# Mutating a nanobody against a HicB family antitoxin

The target was a bacterial type II toxin-antitoxin system HicB family antitoxin: MKYKGYEAIIEYDEEDRLFFGRVINIKDIIVFDGLSVDELEQSFQDVIDEYLADCQALNKTPEKPLSKSSSSINAG

The starting nanobody, numbered sequentially along its chain: DVQLVESGGGLVHPGGSLRLSCAASGRTSSIKLVGWFRQAPGKDREFVAAINWGTGITYYADSVQGRFTISRDNDKNSVYLQMNSLKPEDTAVYYCAASLVLSLSYTDSVNQYWGRGTQVTVSS

Predicted starting complex, target first:
């Protein structure tokens, strides 16, 4: 799942019947969830937009994910 | 505003266990994500574990997966980090962080609060 250059991995929690995700290849922690694929995608876009707005408010350069081979999956 | 107070740090031998606590006070109803970061001397602050305050979904760094467990006590506005099978490389100051959004920065955020930190030392 990709949005504005950020990439996330998605999992499904069978007990709670809930999709959840985490942004990868950055040091900051950005997470999201949804009861459907459509809700999950909207949540992802919302958390990325909030992250970018937060960085702007602090005059902080947003982390840019570095493109990595599959071995970077364990970084996060 | 939110205030965070960590406790439970100390000195343990390798293979030992510690339980860290983070008590939140103030405007706690707006918290969405709580987690732990750690910083060893001469290293950057790094993510350890986080819990979504509403859903209870937990997240772990690869280096602690299977050894550490994050949990929340809803009645006490507290988050715990159970650390088992401790190694010398787990030696660090552990910081609690709470966010009003679904992100935690290892540095700064306008929506985030830090605790003062608690020292964990794993040494033979």
């Amino acid at each position: 799942m990709k949005y504005k250059g950020y990439e996330a991995i998605i999992e499904y929690d069978e007990e709670d019947r809930l999709f959840f995700g985490r942004v990868i290849n950055i040091k900051d922690i950005i997470v999201f969830d949804g009861l459907s694929v459509d809700e999950l995608e909207q949540s992802f876009q919302d958390v990325i937009d909030e992250y970018l707005a937060d960085c702007q408010a602090l005059n902080k350069t947003p982390e840019k994910p570095l493109s990595k081979s599959s071995s970077s999956i364990n970084a996060g | 505003d939110v205030q965070l107070v960590e406790s439970g740090g100390g000195l343990v031998h390798p293979g030992g266990s510690l339980r860290l606590s983070c008590a939140a006070s103030g405007r706690t109803s707006s918290i969405k994500l709580v987690g732990w970061f750690r910083q060893a001397p001469g290293k950057d602050r790094e993510f350890v574990a986080a819990i979504n305050w509403g859903t209870g979904i937990t997240y772990y760094a690869d280096s602690v997966q299977g050894r550490f467990t994050i949990s929340r006590d809803n009645d006490k506005n507290s988050v715990y980090l159970q650390m088992n099978s401790l190694k010398p490389e787990d030696t660090a100051v552990y910081y609690c962080a709470a966010s009003l959004v679904l992100s935690l920065s290892y540095t700064d955020s306008v929506n985030q609060y830090w605790g003062r930190g608690t020292q964990v030392t794993v040494s033979s």

All structures and binding effects described here were predicted by computation rather than measured in a laboratory.

## 1. Position 110

The first variant put proline in place of CDR3 Val110, which touched target Leu58 and made a backbone hydrogen bond to target Asp54. The predicted effect was neutral, so the starting design remained the parent. Proline, lacking a backbone NH, lost the bond but packed against both residues. Binder Asn111 replaced Ser109 in bonding to target Asp54, perhaps balancing things out.

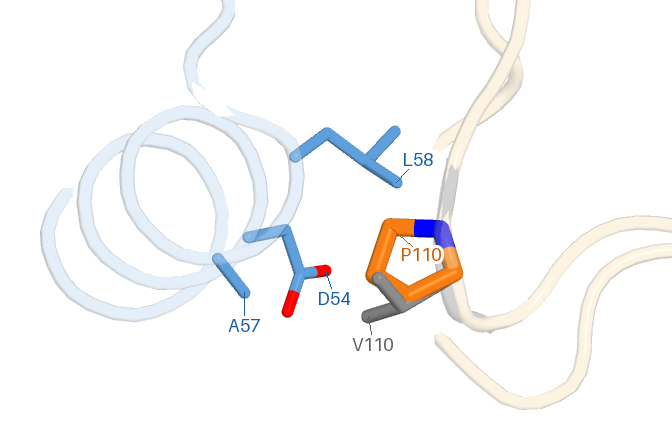
Proline in place of Val110 near target Asp54 and Leu58, with the old side chain gray, the new one orange and target residues blue. Each close-up shows one of several predicted models, with close polar atoms joined by dashes; the description keeps to bonds found in a majority of the models.

## 2. Positions 104 and 106

In CDR3, glutamine went in place of Leu104, backbone-bonded to target Ile29, and asparagine in place of Tyr106, which lay against target Lys27 and Asp28 and bonded to the latter through its backbone. The pair was predicted to impair binding. Gln104 kept its bond, but Asn106 only grazed target Asp28, and framework Asp44 lost its salt bridge to target Lys27. Weaker contact around those two target residues was a plausible cause.

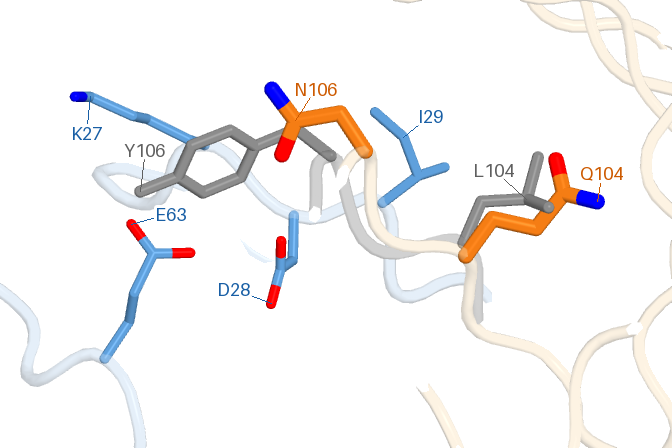
Glutamine at 104 and asparagine at 106, with target Lys27, Asp28 and Ile29.

## 3. Positions 103, 110 and 111

This CDR3 variant had tyrosine in place of Ser103, aspartate in place of Val110 and lysine in place of Asn111. The serine had touched target Ile30, the valine target Asp54 and Leu58, and the asparagine had just brushed target Asp54.

The predicted effect was positive, and this became the parent. Tyr103 packed against target Ile30, Tyr51 and Asp54, hydrogen bonding to the last. Lys111 formed salt bridges with target Glu50 and Asp54, while Asp110 kept only the Leu58 contact. A larger ring and a positive charge probably suited this acidic helix, though their contributions were not separated.

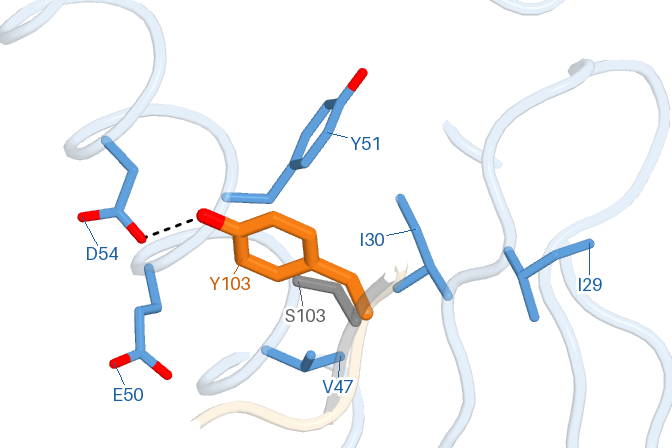
Tyrosine in place of Ser103, with target Ile30, Tyr51 and Asp54.

## 4. Position 101

Leucine was tried in place of CDR3 Val101, which rested on target Glu50. This was predicted to impair binding. Leu101 touched target Asp54 instead, and although binder Ser109 regained its hydrogen bond there, Lys111 lost its salt bridge to target Glu50. The longer side chain may have disturbed that charge pairing.

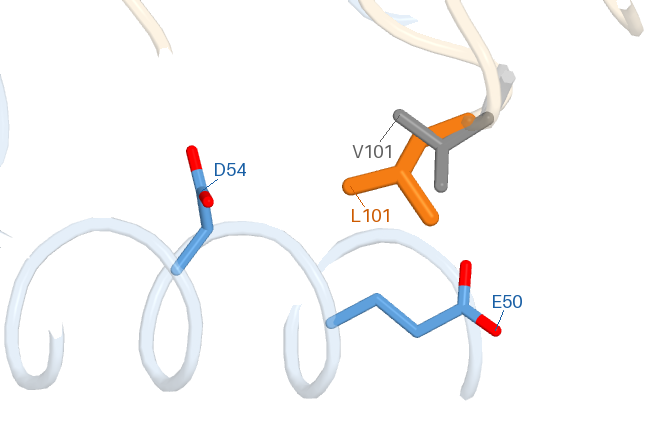
Leucine in place of Val101, beside target Glu50 and Asp54.

## 5. Positions 33, 57 and 109

Aspartate went in place of CDR1 Leu33, which touched target Val31; leucine in place of CDR2 Ile57, which touched target Leu18 and Phe20; and lysine in place of CDR3 Ser109, at the fringe of target Leu58. The predicted effect was strongly negative. No reliable binding pose emerged, leaving the cause uncertain, though a charge against a hydrophobic valine would usually be costly.

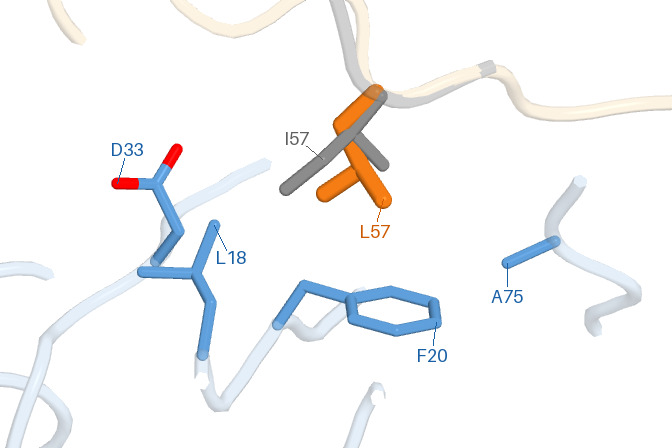
Leucine in place of Ile57, overlaid on the parent's pose near target Leu18 and Phe20.

## 6. Positions 102 and 109

Here phenylalanine stood in place of CDR3 Leu102, which packed against target Val31 and paired with its backbone, and glycine in place of Ser109, which skimmed target Leu58. Together they were predicted to improve binding and were carried forward. Both positions kept the same contacts, so these did not explain the gain. A better ring fit or a more accommodating loop was possible.

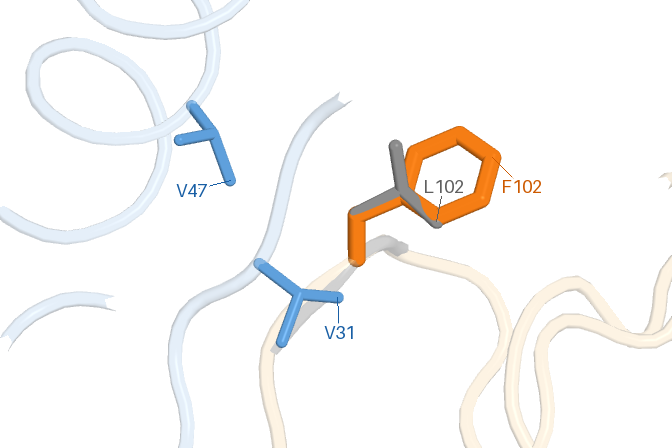
Phenylalanine in place of Leu102, with target Val31 and Val47.

## 7. Positions 105 and 111

Arginine in place of CDR3 Ser105, which hydrogen bonded to target Asp28 and Lys60, was combined with histidine in place of Lys111, the partner of target Glu50 and Asp54. The predicted effect was negative. Arg105 made a salt bridge with target Asp28 but sat close to the like-charged Lys60, and His111 lost the lysine's salt bridges. Either electrostatic change could have been responsible.

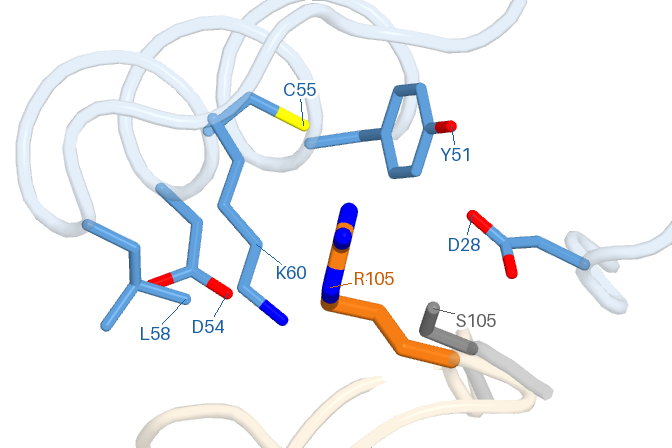
Arginine in place of Ser105, with target Asp28 and Lys60.

## 8. Positions 59, 101 and 102

This variant put threonine in place of CDR2 Tyr59, whose ring covered target Phe20, Arg22 and Val31. It also had histidine in place of Val101, on target Glu50, and leucine in place of Phe102, on target Val31.

The combination was predicted to impair binding. Leu102 kept its contacts, and Thr59 and His101 gained hydrogen bonds to target Arg22 and Glu50, respectively. These apparently could not offset the costs: position 59 left target Phe20 and Val31, Lys111 lost its bridge to target Glu50, and Asp110 approached the like-charged target Asp54.

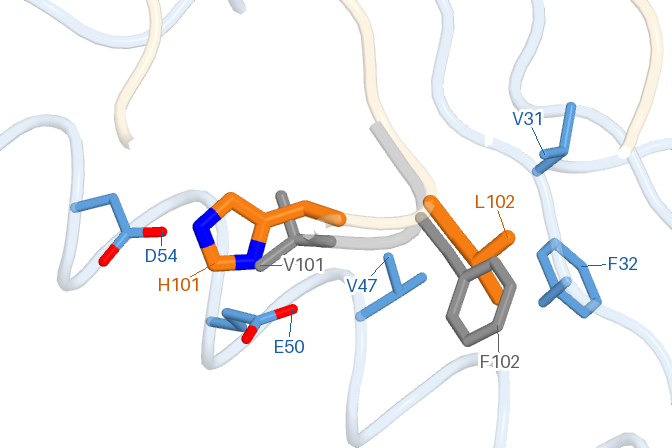
Histidine at 101 and leucine at 102, with target Val31 and Glu50.

## 9. Positions 59 and 106

Valine went in place of Tyr59, on target Phe20, Arg22 and Val31, and phenylalanine in place of Tyr106, which contacted target Lys27 and Asp28. For this pair the predicted effect was negative. Val59 reached only target Arg22, suggesting that hydrophobicity without length was insufficient. Phe106 kept its contacts, but binder Asp44 lost its bridge to target Lys27 and Ser105 its bond to target Lys60.

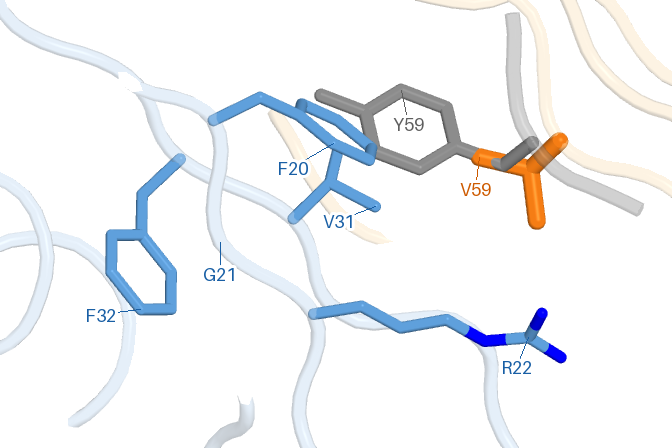
Valine in place of Tyr59, with target Phe20, Arg22 and Val31.

## 10. Positions 59 and 106 again

The same tyrosines, with those same contacts, were mutated to give alanine in place of Tyr59 and glycine in place of Tyr106. This was predicted to impair binding severely. Ala59 scarcely reached target Arg22, and Gly106 retained just the backbone bond to target Asp28. Removing both rings probably stripped too much packing from two separate patches.

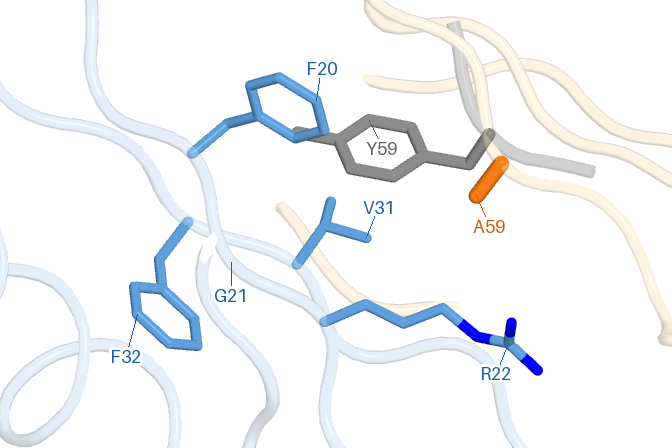
Alanine in place of Tyr59, with target Phe20, Arg22 and Val31.

## 11. Positions 103 and 110

Alanine was put in place of Tyr103, which in this parent spanned target Ile30, Glu50, Tyr51 and Asp54, and glutamate in place of Asp110, on target Leu58. A negative effect was predicted. Ala103 made only glancing contacts, with no hydrogen bond, while Glu110 touched target Leu58 and the like-charged Asp54. The missing ring seemed the likelier cause, although repulsion may have contributed.

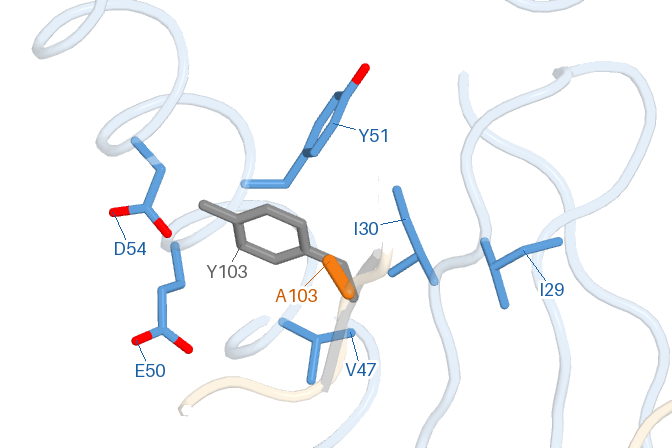
Alanine in place of Tyr103, with target Ile30, Tyr51 and Asp54.

## 12. Positions 105 and 106

This variant had asparagine in place of Ser105, bonded to target Asp28 and Lys60, and glutamine in place of Tyr106, which contacted target Lys27 and Asp28. The mutations were predicted to impair binding. Gln106 preserved the tyrosine's contacts, but Asn105 merely rested on target Asp28, and binder Thr107 lost its hydrogen bond to target Lys60. This polar network seemed to need serine's compact hydroxyl.

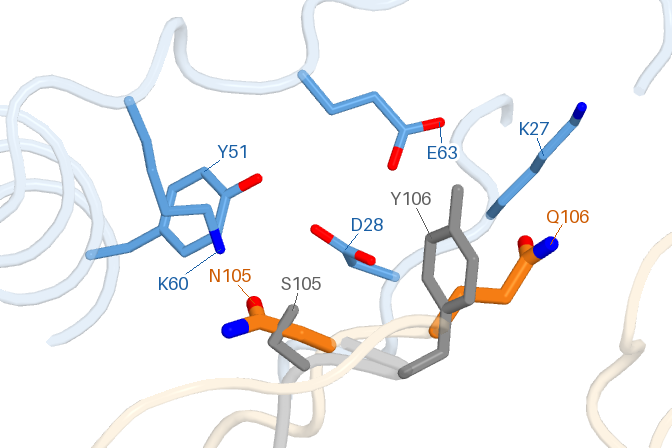
Asparagine at 105 and glutamine at 106, with target Lys27, Asp28 and Lys60.

## 13. Positions 57 and 110

Asparagine went in place of Ile57, then touching target Leu18, Phe20 and Asp33, and valine in place of Asp110, on target Leu58. The predicted effect was negative. Val110 added contact with target Asp54, but Asn57 held only target Phe20. A polar amide was probably a poor match for this largely hydrophobic patch.

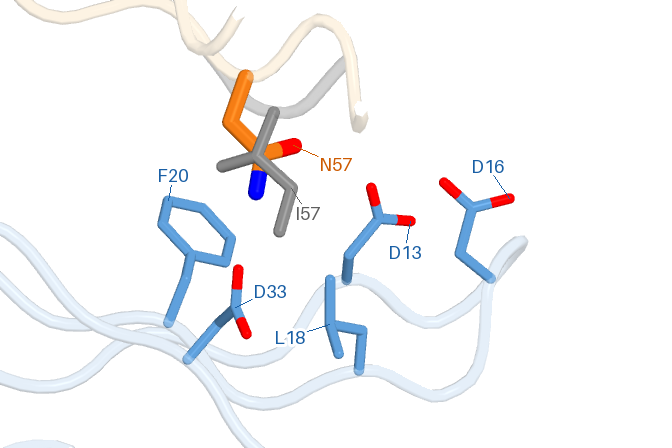
Asparagine in place of Ile57, with target Leu18, Phe20 and Asp33.

## 14. Positions 55, 59 and 101

The mutations were valine in place of CDR2 Thr55, on target Leu18; arginine in place of Tyr59, on target Phe20, Arg22 and Val31; and isoleucine in place of Val101, on target Glu50.

Their predicted effect was strongly negative. Ile101 kept its contact, but Val55 left target Leu18 and Arg59 touched only the like-charged target Arg22. Binder Asn52 and Tyr60 also lost hydrogen bonds to target Asp33 and Arg22, respectively. Repulsion and lost packing may have loosened the CDR2 side, outweighing new contacts in CDR3.

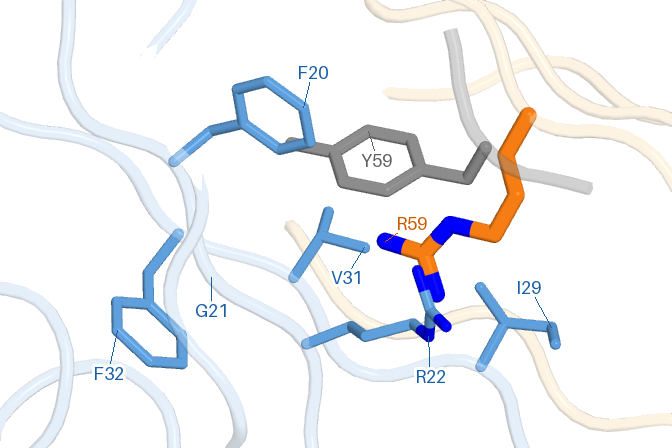
Arginine in place of Tyr59, with target Phe20, Arg22 and Val31.

## 15. Positions 57, 104 and 105

Leucine in place of Ile57, on target Leu18, Phe20 and Asp33, came with arginine in place of both Leu104, backbone-paired with target Ile29, and Ser105, bonded to target Asp28 and Lys60. This variant was predicted to impair binding greatly. The model could not place it with confidence. Both variants with Leu57 shared that fate, but each carried other, drastic mutations, so the leucine could not be singled out.

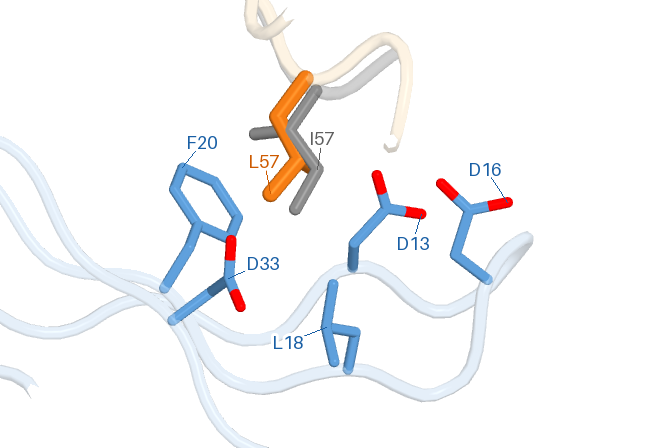
Leucine in place of Ile57, with target Leu18, Phe20 and Asp33.

## 16. Positions 102, 105 and 108

Within CDR3, methionine went in place of Phe102, on target Val31; alanine in place of Ser105, bonded to target Asp28 and Lys60; and asparagine in place of Asp108, whose backbone bonded to target Lys60. The predicted effect was negative. Met102 kept its contacts, but Ala105 and Asn108 lost their hydrogen bonds, and binder Tyr106 let go of target Lys27 and Asp28. That stretch of the loop had probably lost its anchoring.

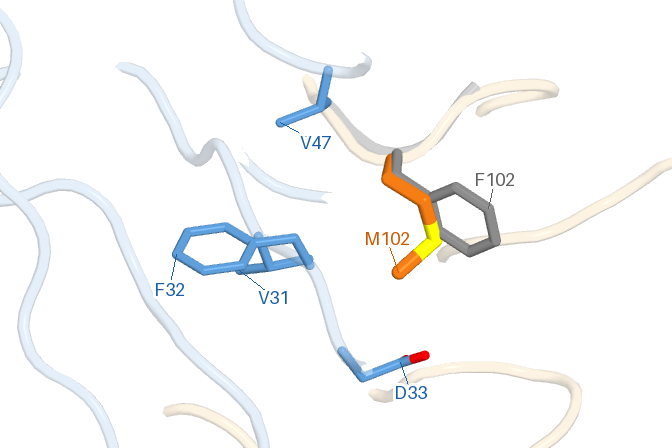
Methionine in place of Phe102, with target Val31 and Phe32.

## 17. Position 108

Tyrosine was tried in place of Asp108, which held target Lys60 through a backbone hydrogen bond. The mutation was predicted to improve binding and joined the parent. Tyr108 kept the bond and also packed against the lysine. The aspartate had made no salt bridge, so a ring against the lysine's long side chain was likely a gain at little cost.

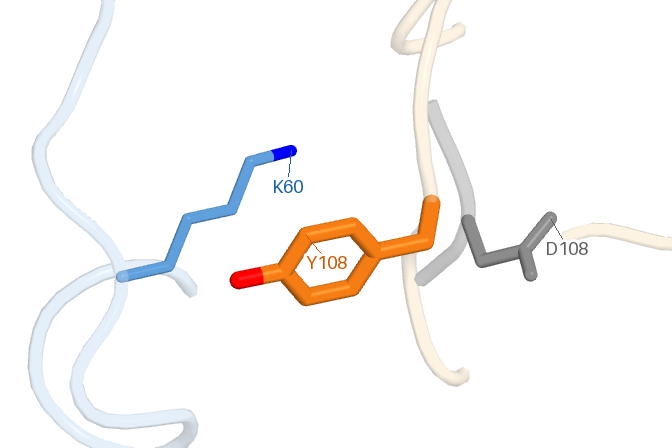
Tyrosine in place of Asp108, beside target Lys60.

## 18. Position 103

Methionine went in place of Tyr103, which packed against target Ile30, Glu50, Tyr51 and Asp54 and hydrogen bonded to the last. Its predicted effect was negative. Met103 kept the other packing but lost target Asp54 entirely, and framework Tyr60 lost its backbone bond to target Arg22. Tyrosine's reach and hydroxyl appeared to matter beyond hydrophobic bulk.

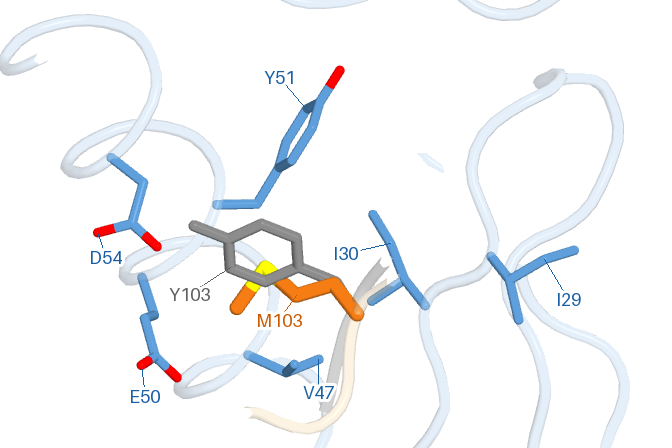
Methionine in place of Tyr103, with target Ile30, Tyr51 and Asp54.

## The resulting design

The best design was variant 17: DVQLVESGGGLVHPGGSLRLSCAASGRTSSIKLVGWFRQAPGKDREFVAAINWGTGITYYADSVQGRFTISRDNDKNSVYLQMNSLKPEDTAVYYCAASLVFYLSYTYGDKQYWGRGTQVTVSS

It carried Phe102, Tyr103, Tyr108, Gly109, Asp110 and Lys111, all in CDR3. It was predicted to bind far better than the starting nanobody, with a confidently modelled interface.

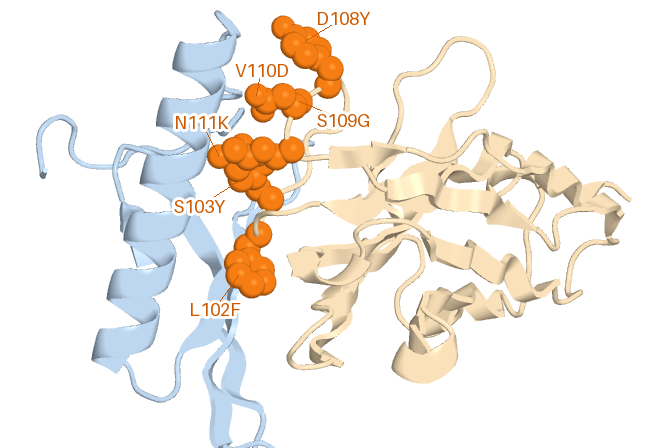
The whole complex, with the target pale blue, the binder pale orange and side chains differing from the start as orange spheres.

## What this target wants from a binder

The predictions favored a CDR3 whose backbone at 102 and 104 paired with the target strand at Val31 and Ile29, with hydrophobic side chains at both. Against the helix bearing target Glu50 and Asp54, they favored tyrosine at 103, lysine at 111 and a compact valine at 101. Around target Lys27, Asp28 and Lys60, the preferred residues were a small hydroxyl at 105, Thr107 and tyrosines at 106 and 108.

In CDR2, Ile57 and Tyr59 supplied hydrophobic and aromatic cover for target Leu18, Phe20 and Val31. Every variant altering either did worse, though always alongside other mutations.

The predictions argued against shrinking the interface tyrosines, enlarging 101 or 105, and placing arginine beside target Arg22 or Lys60. New hydrogen bonds or salt bridges did not rescue variants that gave up established contacts elsewhere.